# A minibinder for a Desulfovibrio DUF1850 protein

An aspartate lies among tyrosines, phenylalanines and leucines on the strands of this target, a DUF1850 domain-containing protein from Desulfovibrio. It places a negative charge in a largely hydrophobic site, which the starting design, a helical minibinder of 71 residues, covers.

Target sequence: MRRGLKCLCRLFCAVLALSLQTAPVSASPVAPTGEAVPVLRLRVTDAGGQTRILLPLGNGSTFAIRYIHSVARTPVEDWFAVNDNCLYLEKTVYQDFGAGLPHMPEGGQRMTTAGGHVIISGFHRALPRFDLRVGRIARHTLILPDAGGWREVPLDRVAPPGSALTFRMDDGR

Starting binder: MNEEEREKLFKIIYPIMKNLVKLMKKEGKKATKAQYLMYVQYNFKKAGILIYYEDIEDVFDKALKKVEEEE

In silico complex, binder last:
Amino acid sequence: MRRGLKCLCRLFCAVLALSLQTAPVSASPVAPTGEAVPVLRLRVTDAGGQTRILLPLGNGSTFAIRYIHSVARTPVEDWFAVNDNCLYLEKTVYQDFGAGLPHMPEGGQRMTTAGGHVIISGFHRALPRFDLRVGRIARHTLILPDAGGWREVPLDRVAPPGSALTFRMDDGR
Amino acid sequence: MNEEEREKLFKIIYPIMKNLVKLMKKEGKKATKAQYLMYVQYNFKKAGILIYYEDIEDVFDKALKKVEEEE
């Protein structure tokens, strides 16, 4: 399914969602007193609805997707945060291209340069779910928390290249 | 992606690239292809949308060619 209906639908849904997005930005949840909290999980499903990854990941956790920037041929990391039982794009880390980008005053985003990297942050946008097509060349790699460090999961080991994967938080309800 | 979907995507991407041209001109600079891609992706990310070059390659390259011809 190279340029299947799902890829096109994703792009069109993205355009329409831009004009229709009204979801509020929620504050981080406060730990309930004396009550059991449902186990919050990152769920990654394929186009057929099959769960490929199901990982406990609580509010306050972060993870990333690293891939090779197809034009610059350098690593890019999209970092996500789990807050209010939902995914947020926290920041994107690029290698410095030498010239940088011009000032980006709109929307409250920030761009900083540190250690030869350009970091764009401040998106403040909930992502109830997002799709990713497993790249043949981009080498998408999921970077997950693991025992005080990070564990890398190449997405082509999760599903064949060309596969569409959907990422969302699942609270079991 | 059919031709109608390509045209709609072009109508979104091309103005984004033109805006980058304006911003770079204020600093006396000219954007590289990598910077155009980063800026397009940045604008989609602001809307909560993750896109990759491989998904938009033909439309992206067409829009960039048009922008560069107008420079």

The aspartate is the target's Asp78, and it faces the binder's Lys45 on helix 2. All structures and effects described here are a model's predictions, unverified by experiment. Each variant is made from the best design so far, called the baseline, and compared with it.

## Helix 2 and its neighbours

For binding to the target, the combination of K33E, K46R and Y53R is predicted to be detrimental. The binder's Arg46 gains a salt bridge to the target's Glu106 but leaves Phe123. On helix 3, Arg53 gives up the tyrosine's packing against the target's Ser70 and Val71, while Glu33 stays against Val71. The lost packing may outweigh the new charge pair.

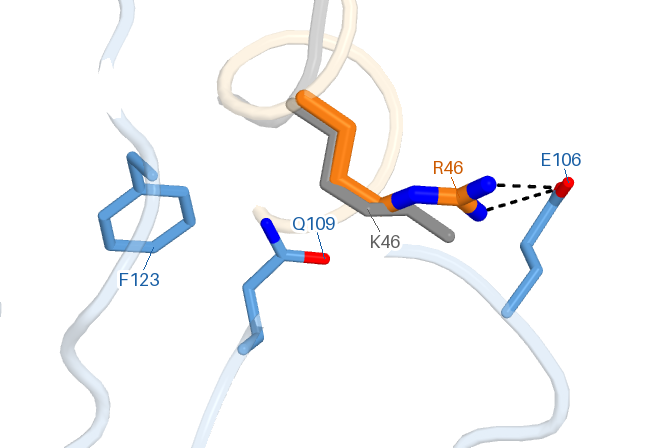
K46R beside the target's Glu106, Gln109 and Phe123, with the old side chain in gray, the new one in orange and target residues in blue. The close-ups each come from a single predicted structure, whose polar contacts are dashed; a bond that most other predictions lack is treated as absent in the text.

With K45F, G48V and I49M, the modelled complex seems more loosely bound. The binder's Lys45 pairs with Asp78 and hydrogen-bonds to the target's Thr92 and Tyr94, whereas Phe45 finds no lasting partner. In the following loop, Val48 rests on the target's Arg125 and Met49 contributes little. The binder docks differently, so the cause is hard to assign.

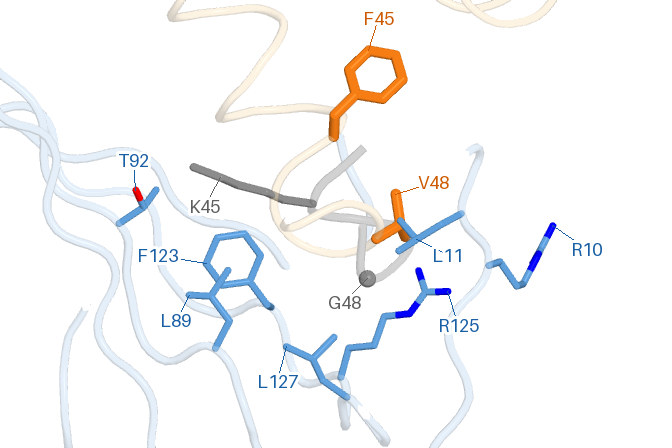
K45F and G48V, with target residues including Leu89, Thr92, Phe123 and Arg125.

In this model, M1Y with K45E appears to leave the binder far worse at binding the target. No reliable docking emerges. The binder's Met1 only grazes the target, so the likelier cause is Glu45, whose negative charge would confront Asp78.

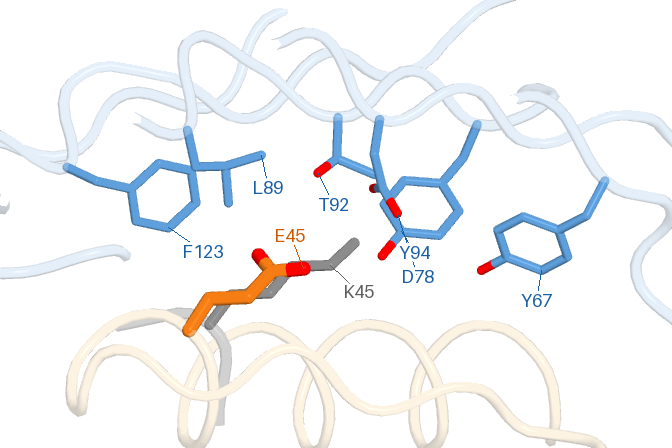
K45E among the target's Tyr67, Asp78, Thr92 and Tyr94.

## The rim of the interface

For binding, E5D with D55N is predicted to be neutral. Binder position 5 has no stable contact in either form. On helix 3, Asn55 trades a salt bridge with the target's Arg133 for a hydrogen bond to that residue's backbone, and the binder shifts. The charge pair seems dispensable.

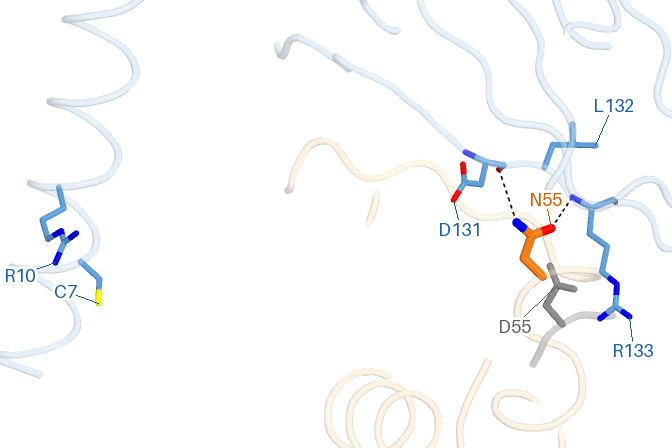
D55N near the target's Asp131, Leu132 and Arg133.

With E27K, the modelled complex seems just as tightly bound. Either side chain on the binder's helix 1 lies against the target's Pro102, suggesting that the contact uses the hydrocarbon stem and is indifferent to charge.

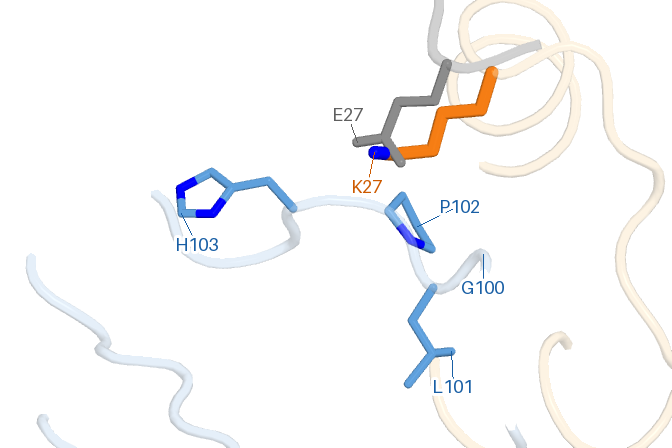
E27K beside the target loop from Gly100 to His103.

In this model, G48E appears to leave the binder worse at binding. Where the binder's loop glycine only brushes the target, Glu48 forms salt bridges with the target's Lys6 and Arg125 and meets Leu127. These gains do not explain the result, though the binder's Leu23 does leave Pro102. The loop may need glycine's flexibility, which would also fit the Val48 variant.

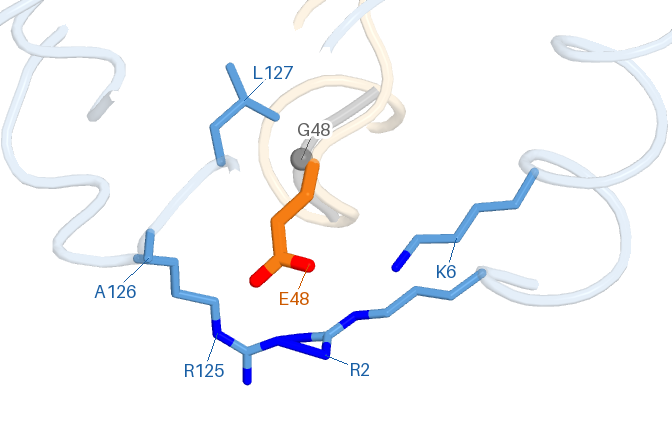
G48E with the target's Lys6, Arg125 and Leu127.

## The hydrophobic patches

For binding, the set Y42K, I49M and D55L is predicted to be highly detrimental. The model cannot place the binder with confidence. The baseline's Tyr42 nestles against the target's Met104, Ile120 and Phe123 and hydrogen-bonds to Gln109. A charge in that greasy pocket is a plausible cause, although the other edits may contribute.

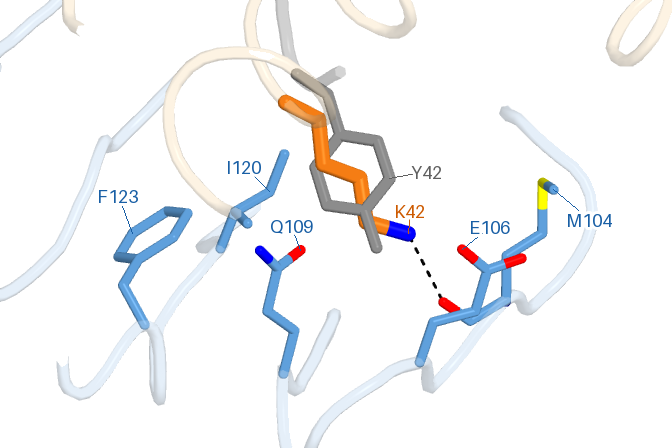
Y42K with the target's Met104, Gln109, Ile120 and Phe123.

With Q35Y, L50R and E54K, the modelled complex seems much more loosely bound. Again, no dependable arrangement is found. Arg50 would put a charge where the binder's leucine covers the target's Phe80 and Phe130. The other edits remove side chains that hydrogen-bond to the target's Gly100 backbone and Ser70, so any of them could matter.

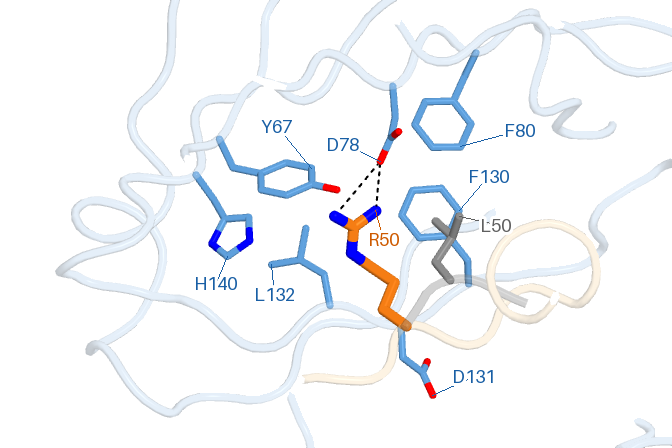
L50R with target residues including Phe80, Phe130 and Leu132.

## Along helix 2

In this model, N43H appears to leave the binder better at binding the target. Neither the asparagine nor the histidine on helix 2 holds a consistent contact, so the contacts offer no explanation. His43 enters the baseline.

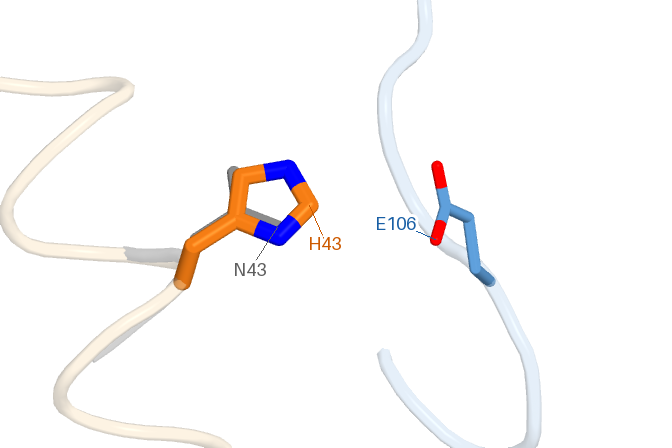
N43H and the target's Glu106.

For binding, K29E with K46A is predicted to be strongly detrimental. In this baseline, the binder's Lys46 pairs with the target's Glu106 and lies along Gln109 and Phe123, and alanine is too short to do either. Binder position 29 only skims the target before and after, which points toward Ala46 as the cause.

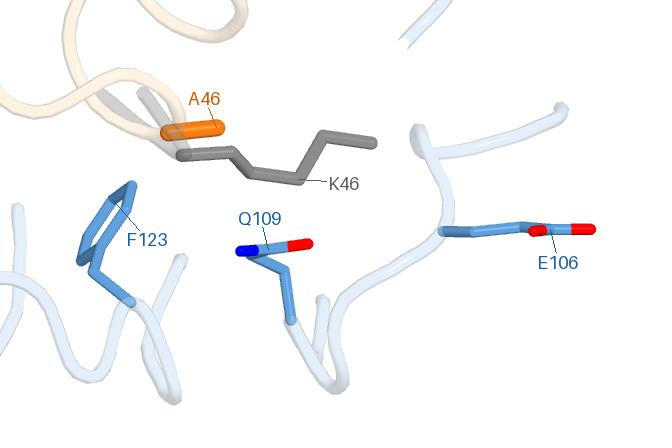
K46A with the target's Glu106, Gln109 and Phe123.

With K29Y and M38F, the modelled complex seems more tightly bound. In the binder loop before helix 2, Tyr29 settles onto the target's Ala99 and Gly100. Phe38 keeps the methionine's contacts with the target's Tyr94, Phe97 and Leu101 and also reaches His69 and Ala72, while the binder's Gln35 gains hydrogen bonds to the target backbone. The rings probably fill these surfaces more fully, and both edits are carried forward.

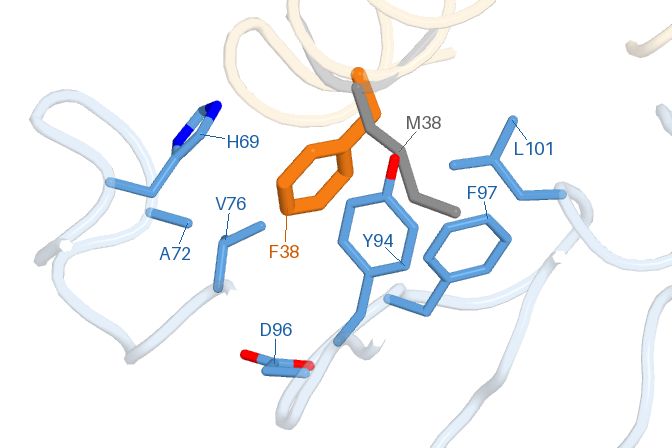
M38F among the target's His69, Ala72, Tyr94, Phe97 and Leu101.

In this model, A47K appears to leave the binder worse at binding. At the end of helix 2, Ala47 makes a backbone hydrogen bond with the target's Arg125, which Lys47 loses. Repulsion between the positive side chains may be responsible.

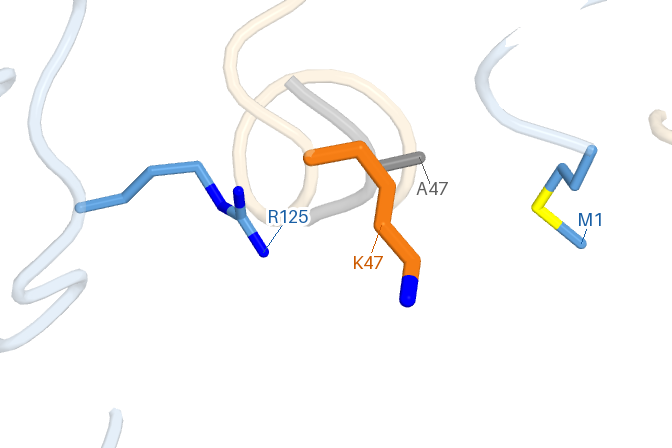
A47K near the target's Met1 and Arg125.

## The loop before helix 3

For binding, the combination of E27K, I49T and Y52T is predicted to be beneficial. The binder's Thr52 sits against the target's Ala138, where the tyrosine met Tyr67 and Leu132. Thr49 lies lightly beside the target's Asp131, and Lys27 reaches Pro102. The binder shifts, and its Ala34 gains a backbone hydrogen bond to the target's His69. Since E27K alone was neutral earlier, the threonines may be what allows a better fit. All three edits join the baseline.

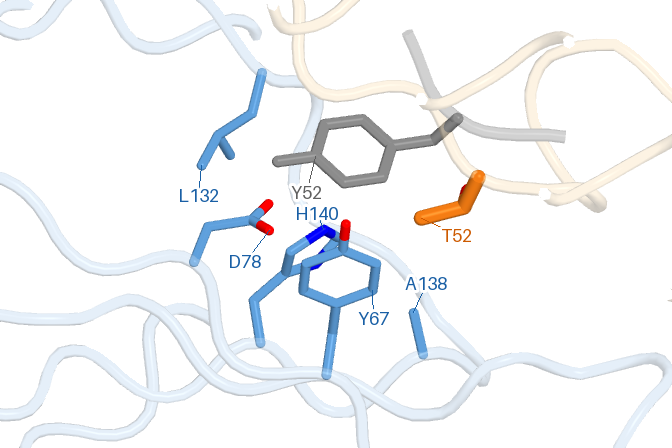
Y52T with the target's Tyr67, Leu132, Ala138 and His140.

## The central pockets

With L20R, L37A and K45F, the modelled complex seems about as tightly bound. The binder's Arg20 largely lets go of the target's Pro102, and Ala37 loses His69. Phe45 forfeits the salt bridge to Asp78 but this time packs against it and the target's Phe80, Leu89 and Phe123. A ring can apparently use the pocket's hydrophobic walls, so the earlier Phe45 result may reflect its companion edits or its different baseline.

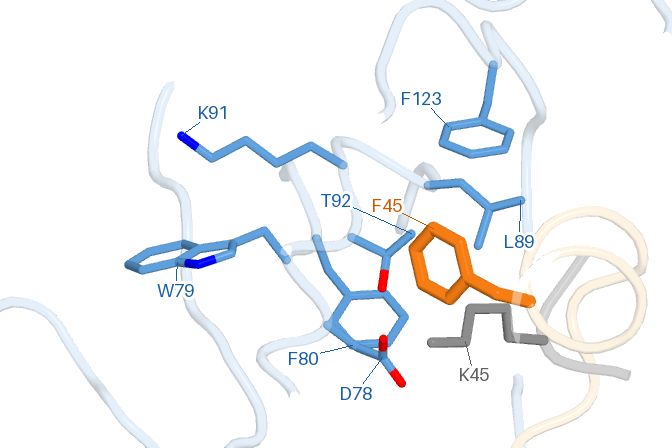
K45F among the target's Asp78, Phe80, Leu89, Thr92 and Phe123.

In this model, F38M, Y42L and H43N together appear to leave the binder no better or worse at binding. The binder's Met38 retains the target's Tyr94 and Phe97, and Leu42 retains Phe123, though Ile120 and the Gln109 hydrogen bond are lost. Position 43 stays peripheral. Smaller hydrophobic residues seem adequate here, which tempers the earlier case for Phe38 and His43.

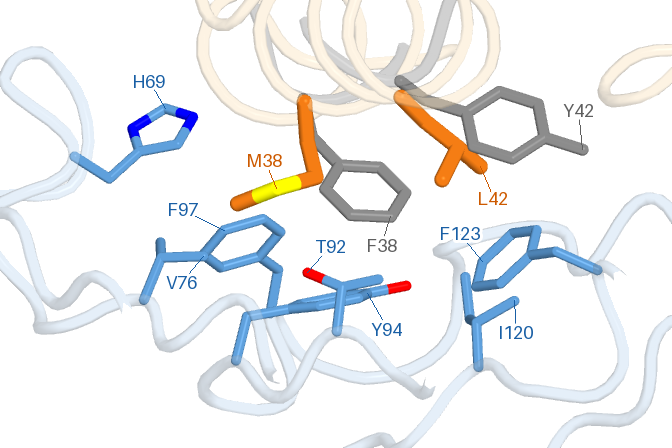
F38M and Y42L with the target's Tyr94, Phe97, Ile120 and Phe123.

## The flanking loops

For binding, the set Y29L, K46D and E54T is predicted to be severely detrimental. The binder's Asp46 leaves the target's Phe123 for salt bridges with Lys6 and Arg125, and Leu29 keeps little hold on Gly100. Thr54 loses the glutamate's hydrogen bonds to the target backbone from Arg136 to Ala138. Losing this anchor on helix 3 could be costly, though the effects cannot be separated.

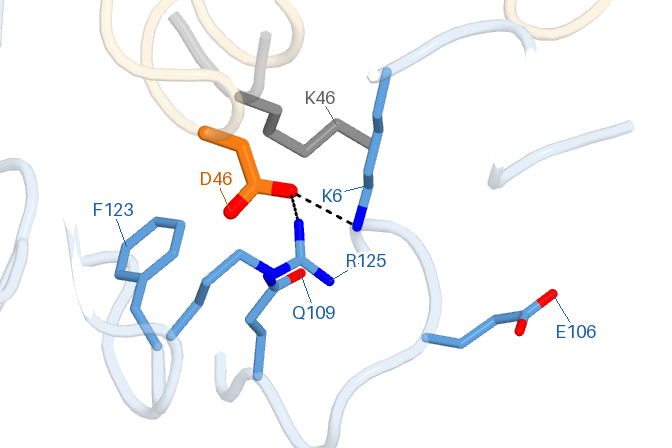
K46D with the target's Lys6, Glu106, Phe123 and Arg125.

With L20G, T49S and I51L, the modelled complex seems more loosely bound. The binder's Ser49 still only brushes the target's Asp131, and position 51 stays out of steady contact. Gly20 loses most of the leucine's contact with the target's Pro102. Because the Arg20 variant tolerated a similar loss, glycine's tendency to weaken a helix may matter more.

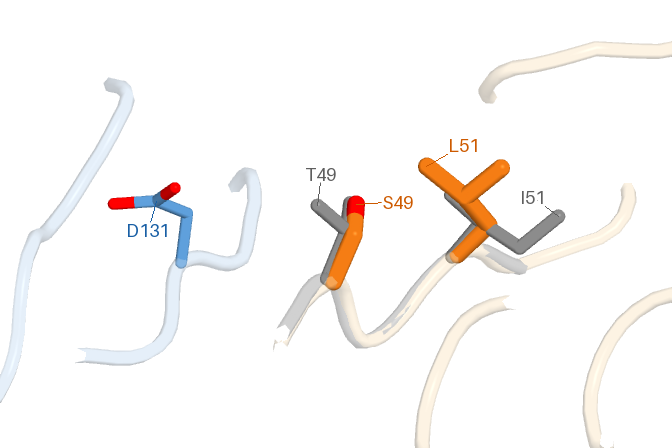
T49S and I51L near the target's Asp131.

## What the target wants

The best design carries E27K, K29Y, M38F, N43H, I49T and Y52T, and is predicted to bind far better than the start, with a confidently modelled interface.

Final binder: MNEEEREKLFKIIYPIMKNLVKLMKKKGYKATKAQYLFYVQYHFKKAGTLITYEDIEDVFDKALKKVEEEE

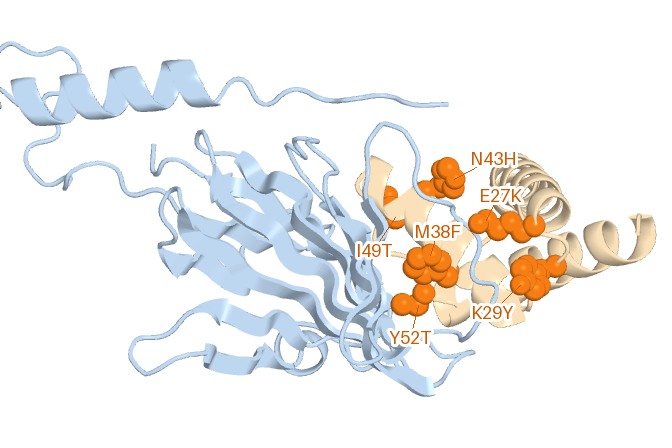
The final complex, with the target in pale blue, the binder in pale orange and side chains that differ from the start as orange spheres.

The predictions favor a helix 2 that presents hydrophobic side chains to the target: phenylalanine or methionine at binder position 38 against Tyr94 and Phe97, and tyrosine or leucine at 42 against Phe123. Position 45 suits a lysine paired with Asp78, though phenylalanine can fit in some settings. Position 46 fares best as a lysine lying along Phe123.

Around this core, they favor the binder's Tyr29 on the target's Gly100 and helix 1 resting on Pro102. The loop before helix 3 does best with Ala47 leading into Gly48, threonines at 49 and 52, and Leu50 over the target's Phe80 and Phe130. The binder's Glu54 then holds the target backbone from Arg136 to Ala138.

The predictions disfavor acids at binder positions 45, 46 and 48, positive charges at 42, 47 and 50, alanine at 46 and glycine at 20, although most of these were tried only alongside other edits. Extra salt bridges at the rim bring no predicted gain in these variants, and a close fit over the hydrophobic patches appears to count for more.